Side-chain substitutions in an antibody Fv modelled against methylmalonyl-CoA epimerase

The site on this Eubacteriales methylmalonyl-CoA epimerase posed a problem of mixed chemistry. Aromatic and aliphatic side chains lay among acidic and basic ones, so a binder had to cover nonpolar surface while accommodating charges of both signs. All structures and effects described here were predicted, and none was measured.

Target sequence: MKVKKLDHIGIITTALEEVLPVYTELLGLECHGEEILPGGEAKTVFIPCGDVELELLAATSPDSQTAQYFKAKGPGIDHFALEVDDINEAVEYLKSKGVKMVDQVPRPGAGGSMIAFISPEDAGGISLELCEKPKQ

Starting Fv: VH: QVQLVQSGAEVKKPGSSVKVSCKASGYTSTDYFFHWVRQAPGQGLEWIGWIYLKTGKTEYNEKFKGKATITADESTNTAYMELSSLRSEDTAVYYCARTDLEDYPFYWGQGTLVTVSS VL: DIQMTQSPSTLSASVGDRVTITCRSSQSILRVTAGGRFEWYQQKPGKAPKLLIYKISKLQSGVPARFSGSGSGTEFTLTISSLQPDDFATYYCFQFYVTPYTFGQGTKVEVK

Structure prediction before any mutation:
């Protein structure tokens, strides 16, 4: 299993439209379109910042479990995502080493990626995502 | 609509083994986890393990490693659990259940009573 | 491993009572997306568990509106707003966030 790079940082927002101008208007960063995540409960905006993207997350509905989670955790950095070369091999490798996975098999994520989360208990209290990008 | 049908009740002697089946119908995708859950008489529920039908990969509750073996037949949407070296403490209802990658909800089979007595 | 602890273990109640059952996890079981991996089940003797609530707070189809779920992180509740005769049963919480997946020990709701 090979980690290729830090791919993105996931950031919880409670009012995306209020926060986004800080990045785009004040800091001059470019926003790459809005995407609804698989499952439909969260939306994201990606902001490239060098070789890393900022993933600004908002709930699509105030009634969802995702919205409750975002309110409980509060706005801020939620997770880091590391790109791997083969996510199926990475998940199996980590499990063979006794690492607890939140996702037992890879699942769809943003931008056609496949993702799997490591349990924060085994990642120093950090929500750590593995991702494999779709073929270009 | 998804339905899970388990094999019938079994009466077994100590030291023998038993194989319980669980067939899913009403859906043809193999992106499911089958789970096995135990409930001893008058007791709560204990998760035994899962199998991912598409790949045959498994994970077990450590408590049941060496006792339970979970297998599946992708072509028939059927999961199996074999319990080995049966003891009276293995007397329980064994449920199968199914989840998909979307993390909701578990669908349960009707349960299979396994009775271990001399 | 995540321990799920229910309270109370047994609850005596009358028809019409508001009933609240608490489930506490030893670790946070929240996910970033796609809802919580936390469910409430009702079980009657000789029957398979019946799903009441999924994703912490979503009511399963066919379950009466008097049932509700709430919670986040480590503390979750099942509430029955007005207990009915059909509601005397044992209730289990269940996490499938990380393996081994675990149930609470159960809460028996019985007639007073």
């Amino acid at each position: 299993m090979k980690v290729k790079k830090l791919d993105h940082i996931g950031i919880i927002t409670t009012a995306l439209e209020e926060v986004l101008p800080v990045y785009t208007e004040l800091l001059g960063l470019e926003c790459h379109g809005e995407e609804i995540l698989p499952g439909g409960e969260a939306k994201t905006v990606f902001i490239p910042c060098g070789d890393v993207e900022l993933e600004l997350l908002a709930a699509t509905s105030p009634d969802s479990q995702t919205a409750q989670y975002f309110k409980a955790k509060g706005p801020g950095i939620d997770h880091f995502a590391l790109e791997v070369d083969d996510i199926n091999e990475a998940v199996e490798y980590l499990k063979s080493k006794g690492v607890k996975m939140v996702d037992q098999v890879p699942r769809p994520g943003a931008g056609g990626s496949m993702i799997a989360f490591i349990s924060p208990e085994d990642a120093g209290g950090i929500s750590l995502e593995l991702c494999e990008k779709p073929k270009q | 609509q998804v339905q899970l049908v388990q094999s019938g009740a079994e009466v077994k002697k100590p030291g023998s083994s038993v194989k319980v089946s669980c067939k899913a119908s009403g859906y043809t995708s193999t992106d499911y986890f089958f789970h096995w859950v135990r409930q001893a008489p008058g007791q709560g529920l204990e998760w035994i393990g899962w199998i991912y039908l598409k790949t045959g990969k498994t994970e077990y509750n450590e408590k049941f490693k060496g006792k339970a073996t979970i297998t599946a037949d992708e072509s028939t949407n059927t999961a199996y659990m074999e319990l080995s070296s049966l003891r009276s403490e293995d007397t329980a209802v064994y449920y199968c259940a199914r989840t998909d990658l979307e993390d909701y909800p578990f669908y349960w089979g009707q349960g299979t009573l396994v009775t271990v007595s001399s | 491993d995540i321990q799920m602890t229910q309270s109370p273990s047994t609850l005596s109640a009358s028809v019409g009572d508001r009933v609240t059952i608490t489930c506490r996890s030893s670790q946070s079981i929240l996910r970033v997306t796609a809802g919580g991996r936390f469910e409430w089940y009702q079980q009657k003797p000789g029957k398979a568990p019946k799903l009441l609530i999924y994703k912490i707070s979503k009511l399963q189809s066919g379950v009466p509106a008097r049932f509700s779920g709430s919670g986040s992180g480590t503390e979750f509740t099942l509430t029955i707003s007005s207990l009915q005769p059909d509601d005397f049963a044992t209730y289990y919480c269940f996490q499938f966030y990380v393996t081994p997946y675990t149930f609470g020990q159960g809460t028996k709701v019985e007639v007073k």

Binder residues are marked HC (heavy chain) or LC (light chain), with numbering sequential along each chain; unmarked residues belong to the target. Each mutant was compared with its parent sequence, the best design at that point.

In the starting model, HC Phe33, Trp50, Tyr52 and Leu101 covered the target loop at Gln104 and Val105. LC Tyr97 and Val98 in CDR-L3 rested against neighbouring Val102, while CDR-L1 reached from Asp103 across to Tyr69.

Tighter binding was computed for LC V32F + Y101F. LC Val32, in CDR-L1, had touched Asp78 and Phe117. The phenylalanine instead lay among Leu37, Ala42, Leu57, Thr66, Tyr69, Phe70 and His79, with a backbone hydrogen bond to Thr66. LC residue 101 only grazed Gln104 before and after. Burial of the new ring in a largely nonpolar pocket was the likelier source of the gain, although the substitutions were not separated. Both were carried forward.

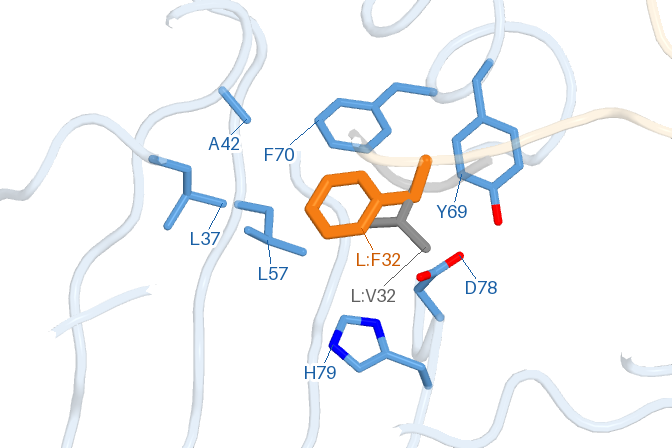
LC V32F beside Leu37, Leu57, Tyr69, Phe70 and His79, with the old side chain gray, the new one orange and target residues blue. Dashes in these pictures mark polar contacts in a single prediction; the text goes by what most predictions agree on, which may be fewer bonds.

Compared with the parent sequence, LC Y97R showed a large loss of predicted affinity. The tyrosine had lain against Val102, whereas the mutant could not be placed reliably on the target. A flexible, charged side chain was presumably a poor replacement for a ring covering a valine. The parent was retained.

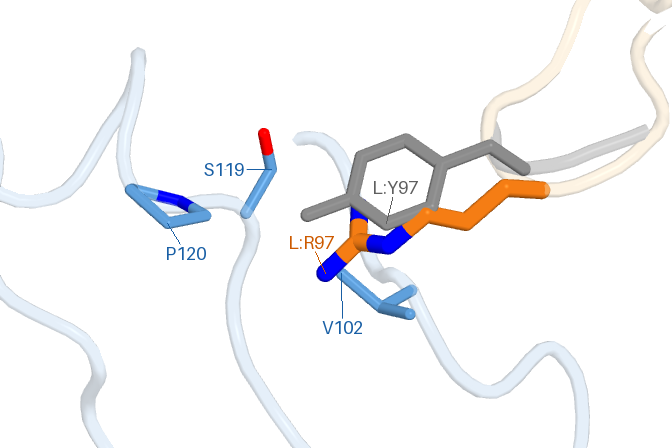
LC Y97R, overlaid on the parent's pose, near Val102, Ser119 and Pro120.

With LC G36E + Y97G, binding was likely to be far poorer. LC Gly36 in CDR-L1 had only brushed Gln65, and glycine at LC 97 removed the ring that met Val102. No dependable binding geometry emerged. The result again suggested a need for the tyrosine, though the glutamate may have contributed, and neither substitution was kept.

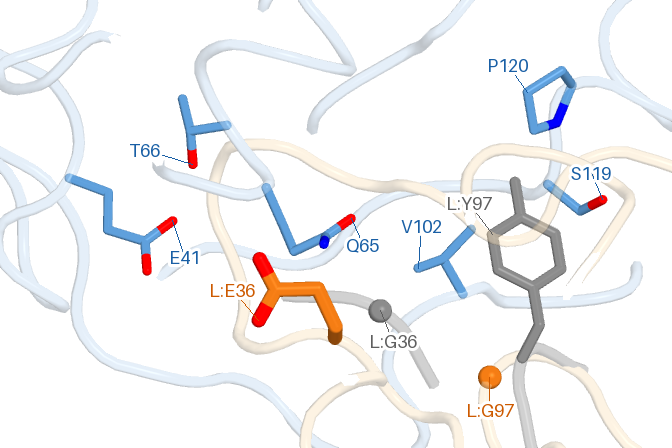
LC G36E + Y97G with Glu41, Gln65, Thr66 and Val102.

With HC K57R + L101I in place, modelled binding was about the same as for the parent. In CDR-H2, the arginine kept the lysine's contact with Glu92 and added a salt bridge; in CDR-H3, isoleucine met Val105 as leucine had. Both exchanges preserved side-chain character, and an exposed ion pair may gain little over solvation by water. The parent was unchanged.

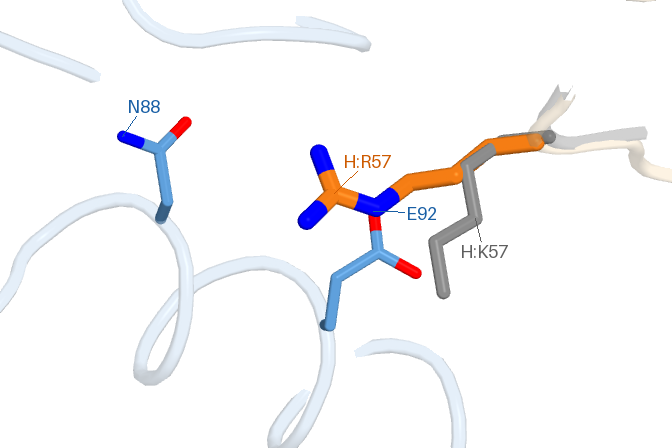
HC K57R beside Asn88 and Glu92.

Versus the parent, LC F32P + T99A was predicted to bind much worse. Proline touched Tyr69, Asp78 and Phe117 but no longer reached Leu37 or Leu57 in the pocket. In CDR-L3, alanine lost the backbone hydrogen bond that LC Thr99 had made to Lys100. LC Gln27 gained a hydrogen bond to Glu121. Either loss could have mattered, and the pair was discarded.

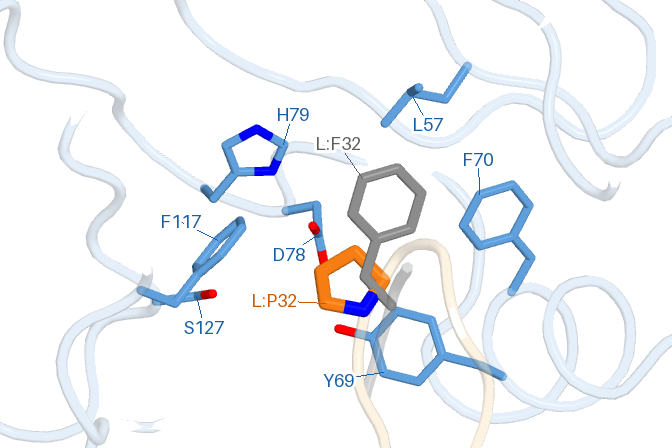
LC F32P with Leu57, Tyr69, Phe70, Asp78 and Phe117.

Much weaker binding was computed for LC L30D + Y97Q, which was not carried forward. LC Leu30 in CDR-L1 had rested on Tyr69, and LC Tyr97 on Val102, so polar groups replaced nonpolar contacts in both loops. The mutant's position on the target was uncertain. Arginine, glycine and glutamine at LC 97 had now all accompanied large predicted losses, although only arginine was examined alone.

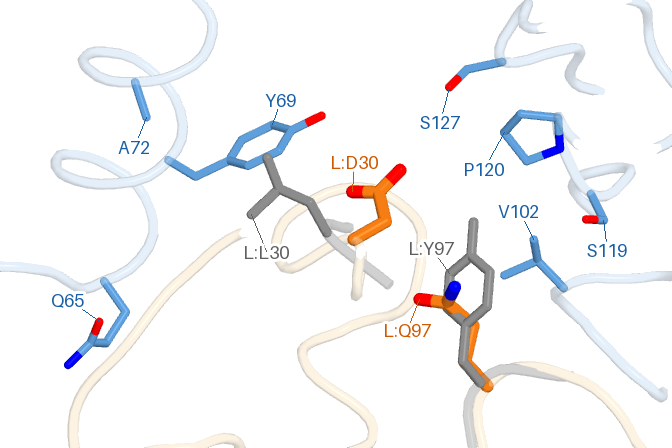
LC L30D + Y97Q near Gln65, Tyr69, Val102 and Pro120.

Relative to the parent, HC F33V + LC R31D lost predicted affinity. The smaller valine in CDR-H1 gave up the ring's contacts with Gln104 and Val105. LC Arg31 had touched Val102 and formed a salt bridge with Asp103, whereas aspartate only skimmed Tyr69 and Arg107, and LC Phe32 slipped from Leu37. New contacts from HC Trp50 to Val105 and HC Glu102 to Pro108 apparently did not compensate. The loss could not be assigned to either chain, and the parent was retained.

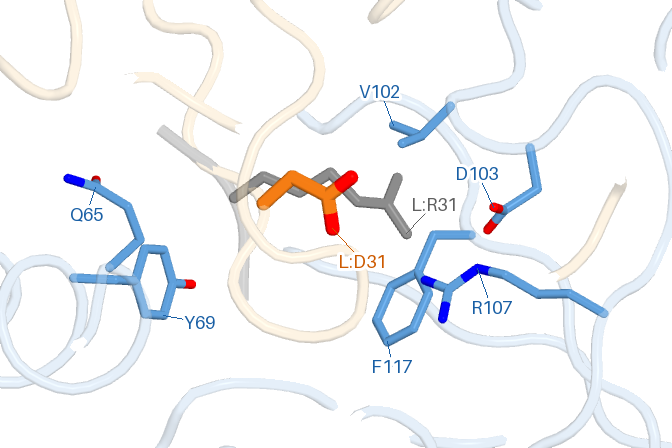
LC R31D with Tyr69, Val102, Asp103 and Arg107.

Binding was expected to be far poorer with LC F101W. Tryptophan pressed against Gln104, which phenylalanine had scarcely reached, so the contacts did not explain the result. The larger ring may have crowded the base of CDR-L3, near where the antibody chains meet. Phenylalanine was kept.

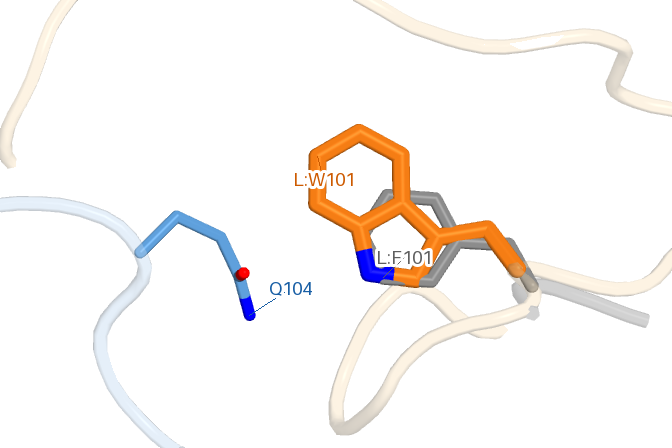
LC F101W beside Gln104.

With LC R31L + P100L in place, predicted binding was much weaker than for the parent, and no trustworthy complex was obtained. Leucine at LC 31 could not reproduce the salt bridge to Asp103. LC Pro100 had hardly touched Lys100, but its ring may have constrained CDR-L3. The two effects could not be distinguished, and neither substitution was adopted.

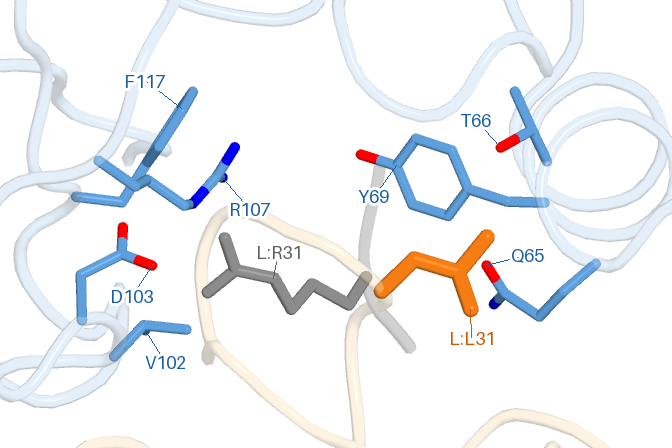
LC R31L, overlaid on the parent's pose, near Tyr69, Val102, Asp103 and Arg107.

LC R31Y + F32P was predicted to bind about as well as the parent, which was retained. Tyrosine gave up the Asp103 salt bridge but lay against Val102 and Pro120, while proline traded most of the pocket contacts for Phe117 and Ser127, still touching Tyr69. LC Gln27 again bonded to Glu121, and HC Leu101 left Val105. Thus neither LC Arg31 nor LC Phe32 was indispensable. The tyrosine may have offset the emptier pocket, or T99A may have caused much of the earlier loss seen with F32P.

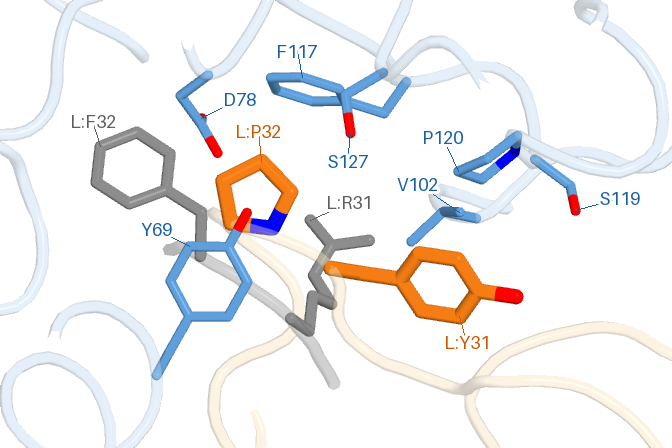
LC R31Y + F32P with Tyr69, Val102, Phe117, Pro120 and Ser127.

Tighter binding was computed for LC T33E + I56V. LC Thr33 in CDR-L1 had made only glancing contact with Arg107 and Phe117; glutamate formed a salt bridge with Arg107. LC Arg31 now paired with Glu121, and valine in CDR-L2 met Gln65 as isoleucine had. Better charge matching was a plausible cause, since CDR-L1 had originally presented arginines to Arg107, but the glutamate was not tested alone. This mutant became the parent.

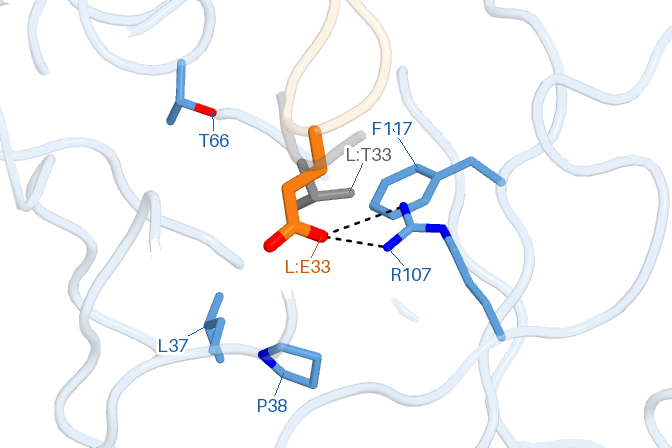
LC T33E with Arg107, Phe117 and Thr66.

Against that parent, LC F32I + V56I showed lower predicted affinity. Isoleucine at LC 32 kept Tyr69 and Phe70 and picked up Asp78 and Phe117, but lost Leu37, Ala42, Leu57, Thr66 and His79. LC Arg31 returned from Pro120 and Glu121 to Val102 and Asp103, close to the like charge of Arg107. LC residue 56 still touched Gln65. Shallower filling of the pocket probably contributed, though the reversion was not excluded as a cause. Neither substitution was kept.

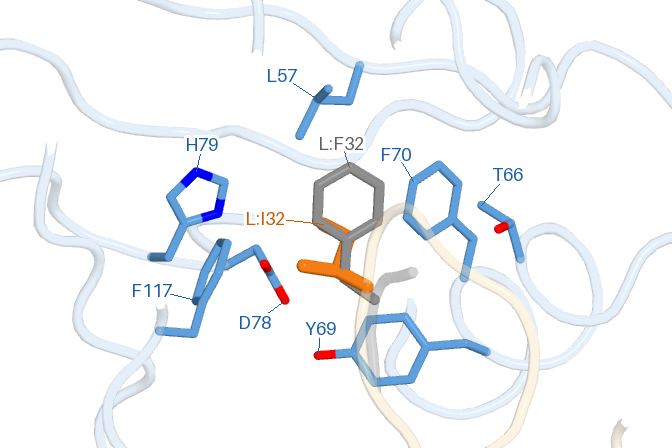
LC F32I among Leu57, Tyr69, Phe70, Asp78 and Phe117.

With LC G35N, binding was likely to be better. The CDR-L1 glycine had barely reached Gln65; asparagine lay against it and hydrogen-bonded to Thr66, a neutral amide plausibly suiting this polar stretch of helix. LC Glu33 gained a backbone hydrogen bond to Arg107 but came near the like-charged Asp78. The predicted gain came despite lost contacts from LC Leu30 to Tyr69, LC Arg31 to Glu121 and LC Phe32 to Thr66. The substitution was carried forward.

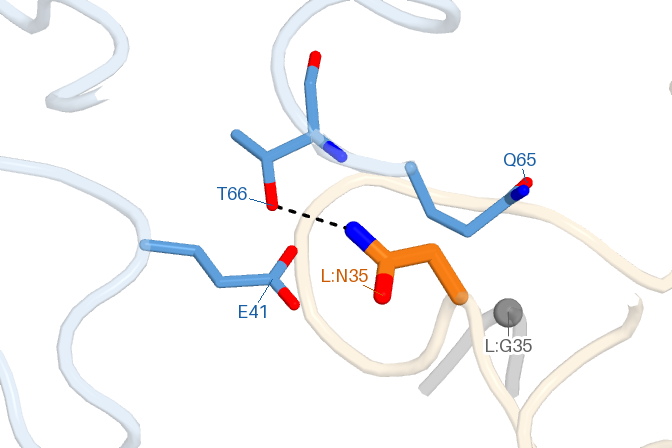
LC G35N beside Glu41, Gln65 and Thr66.

Versus the updated parent, LC P100R was predicted to bind far worse and gave no credible pose. The proline's slight contact with Lys100 could hardly account for this. Because the mutant carrying leucine here had also fared badly, a role in shaping CDR-L3 seemed likelier than charge repulsion alone. Proline was retained.

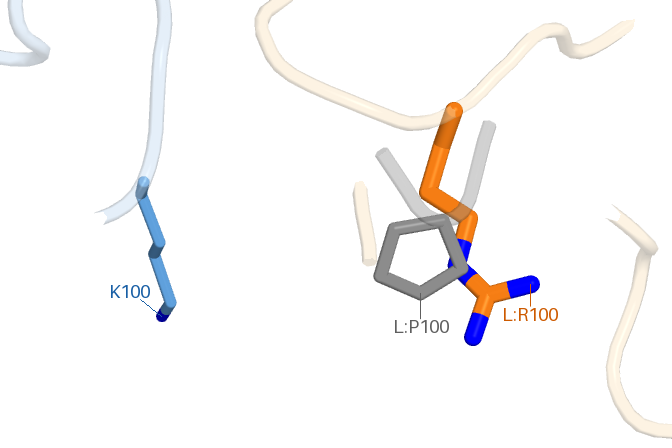
LC P100R beside Lys100.

The best design overall carried LC V32F + T33E + G35N + I56V + Y101F, with the heavy chain unaltered. Its interface was modelled with confidence, and its predicted binding was far better than that of the starting Fv.

Final Fv: VH: QVQLVQSGAEVKKPGSSVKVSCKASGYTSTDYFFHWVRQAPGQGLEWIGWIYLKTGKTEYNEKFKGKATITADESTNTAYMELSSLRSEDTAVYYCARTDLEDYPFYWGQGTLVTVSS VL: DIQMTQSPSTLSASVGDRVTITCRSSQSILRFEANGRFEWYQQKPGKAPKLLIYKVSKLQSGVPARFSGSGSGTEFTLTISSLQPDDFATYYCFQFYVTPFTFGQGTKVEVK

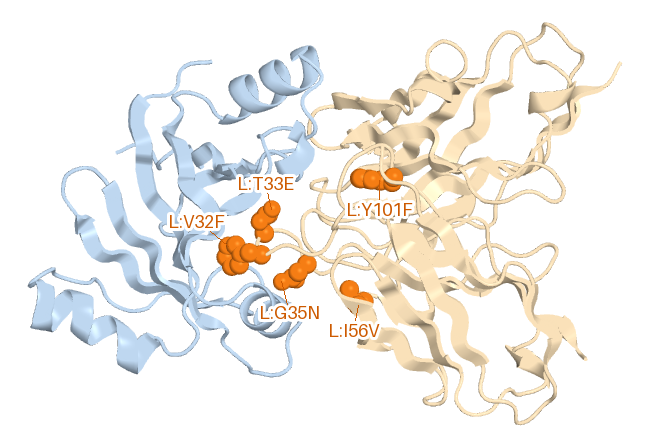
The whole final complex, with the target pale blue, the binder pale orange and side chains that differ from the start as orange spheres.

The predictions favored a CDR-L1 with phenylalanine at LC 32 in the pocket lined by Leu37, Leu57, Tyr69 and Phe70, glutamate at LC 33 near Arg107, and a neutral hydrogen-bonding group at LC 35 facing Gln65 and Thr66. Of these, only the last was isolated. They also favored retaining LC Tyr97 over Val102 and, less certainly, LC Thr99 at Lys100 and HC Phe33 against Gln104 and Val105. Throughout, the improved designs kept LC Asp1 and Arg37, which in the final model paired with Lys100 and Asp103, respectively. Conservative changes at HC 57 and 101 together offered no predicted advantage. The changes to avoid, on these predictions, were removing the ring at LC 97, replacing LC Pro100 and enlarging LC 101 to tryptophan.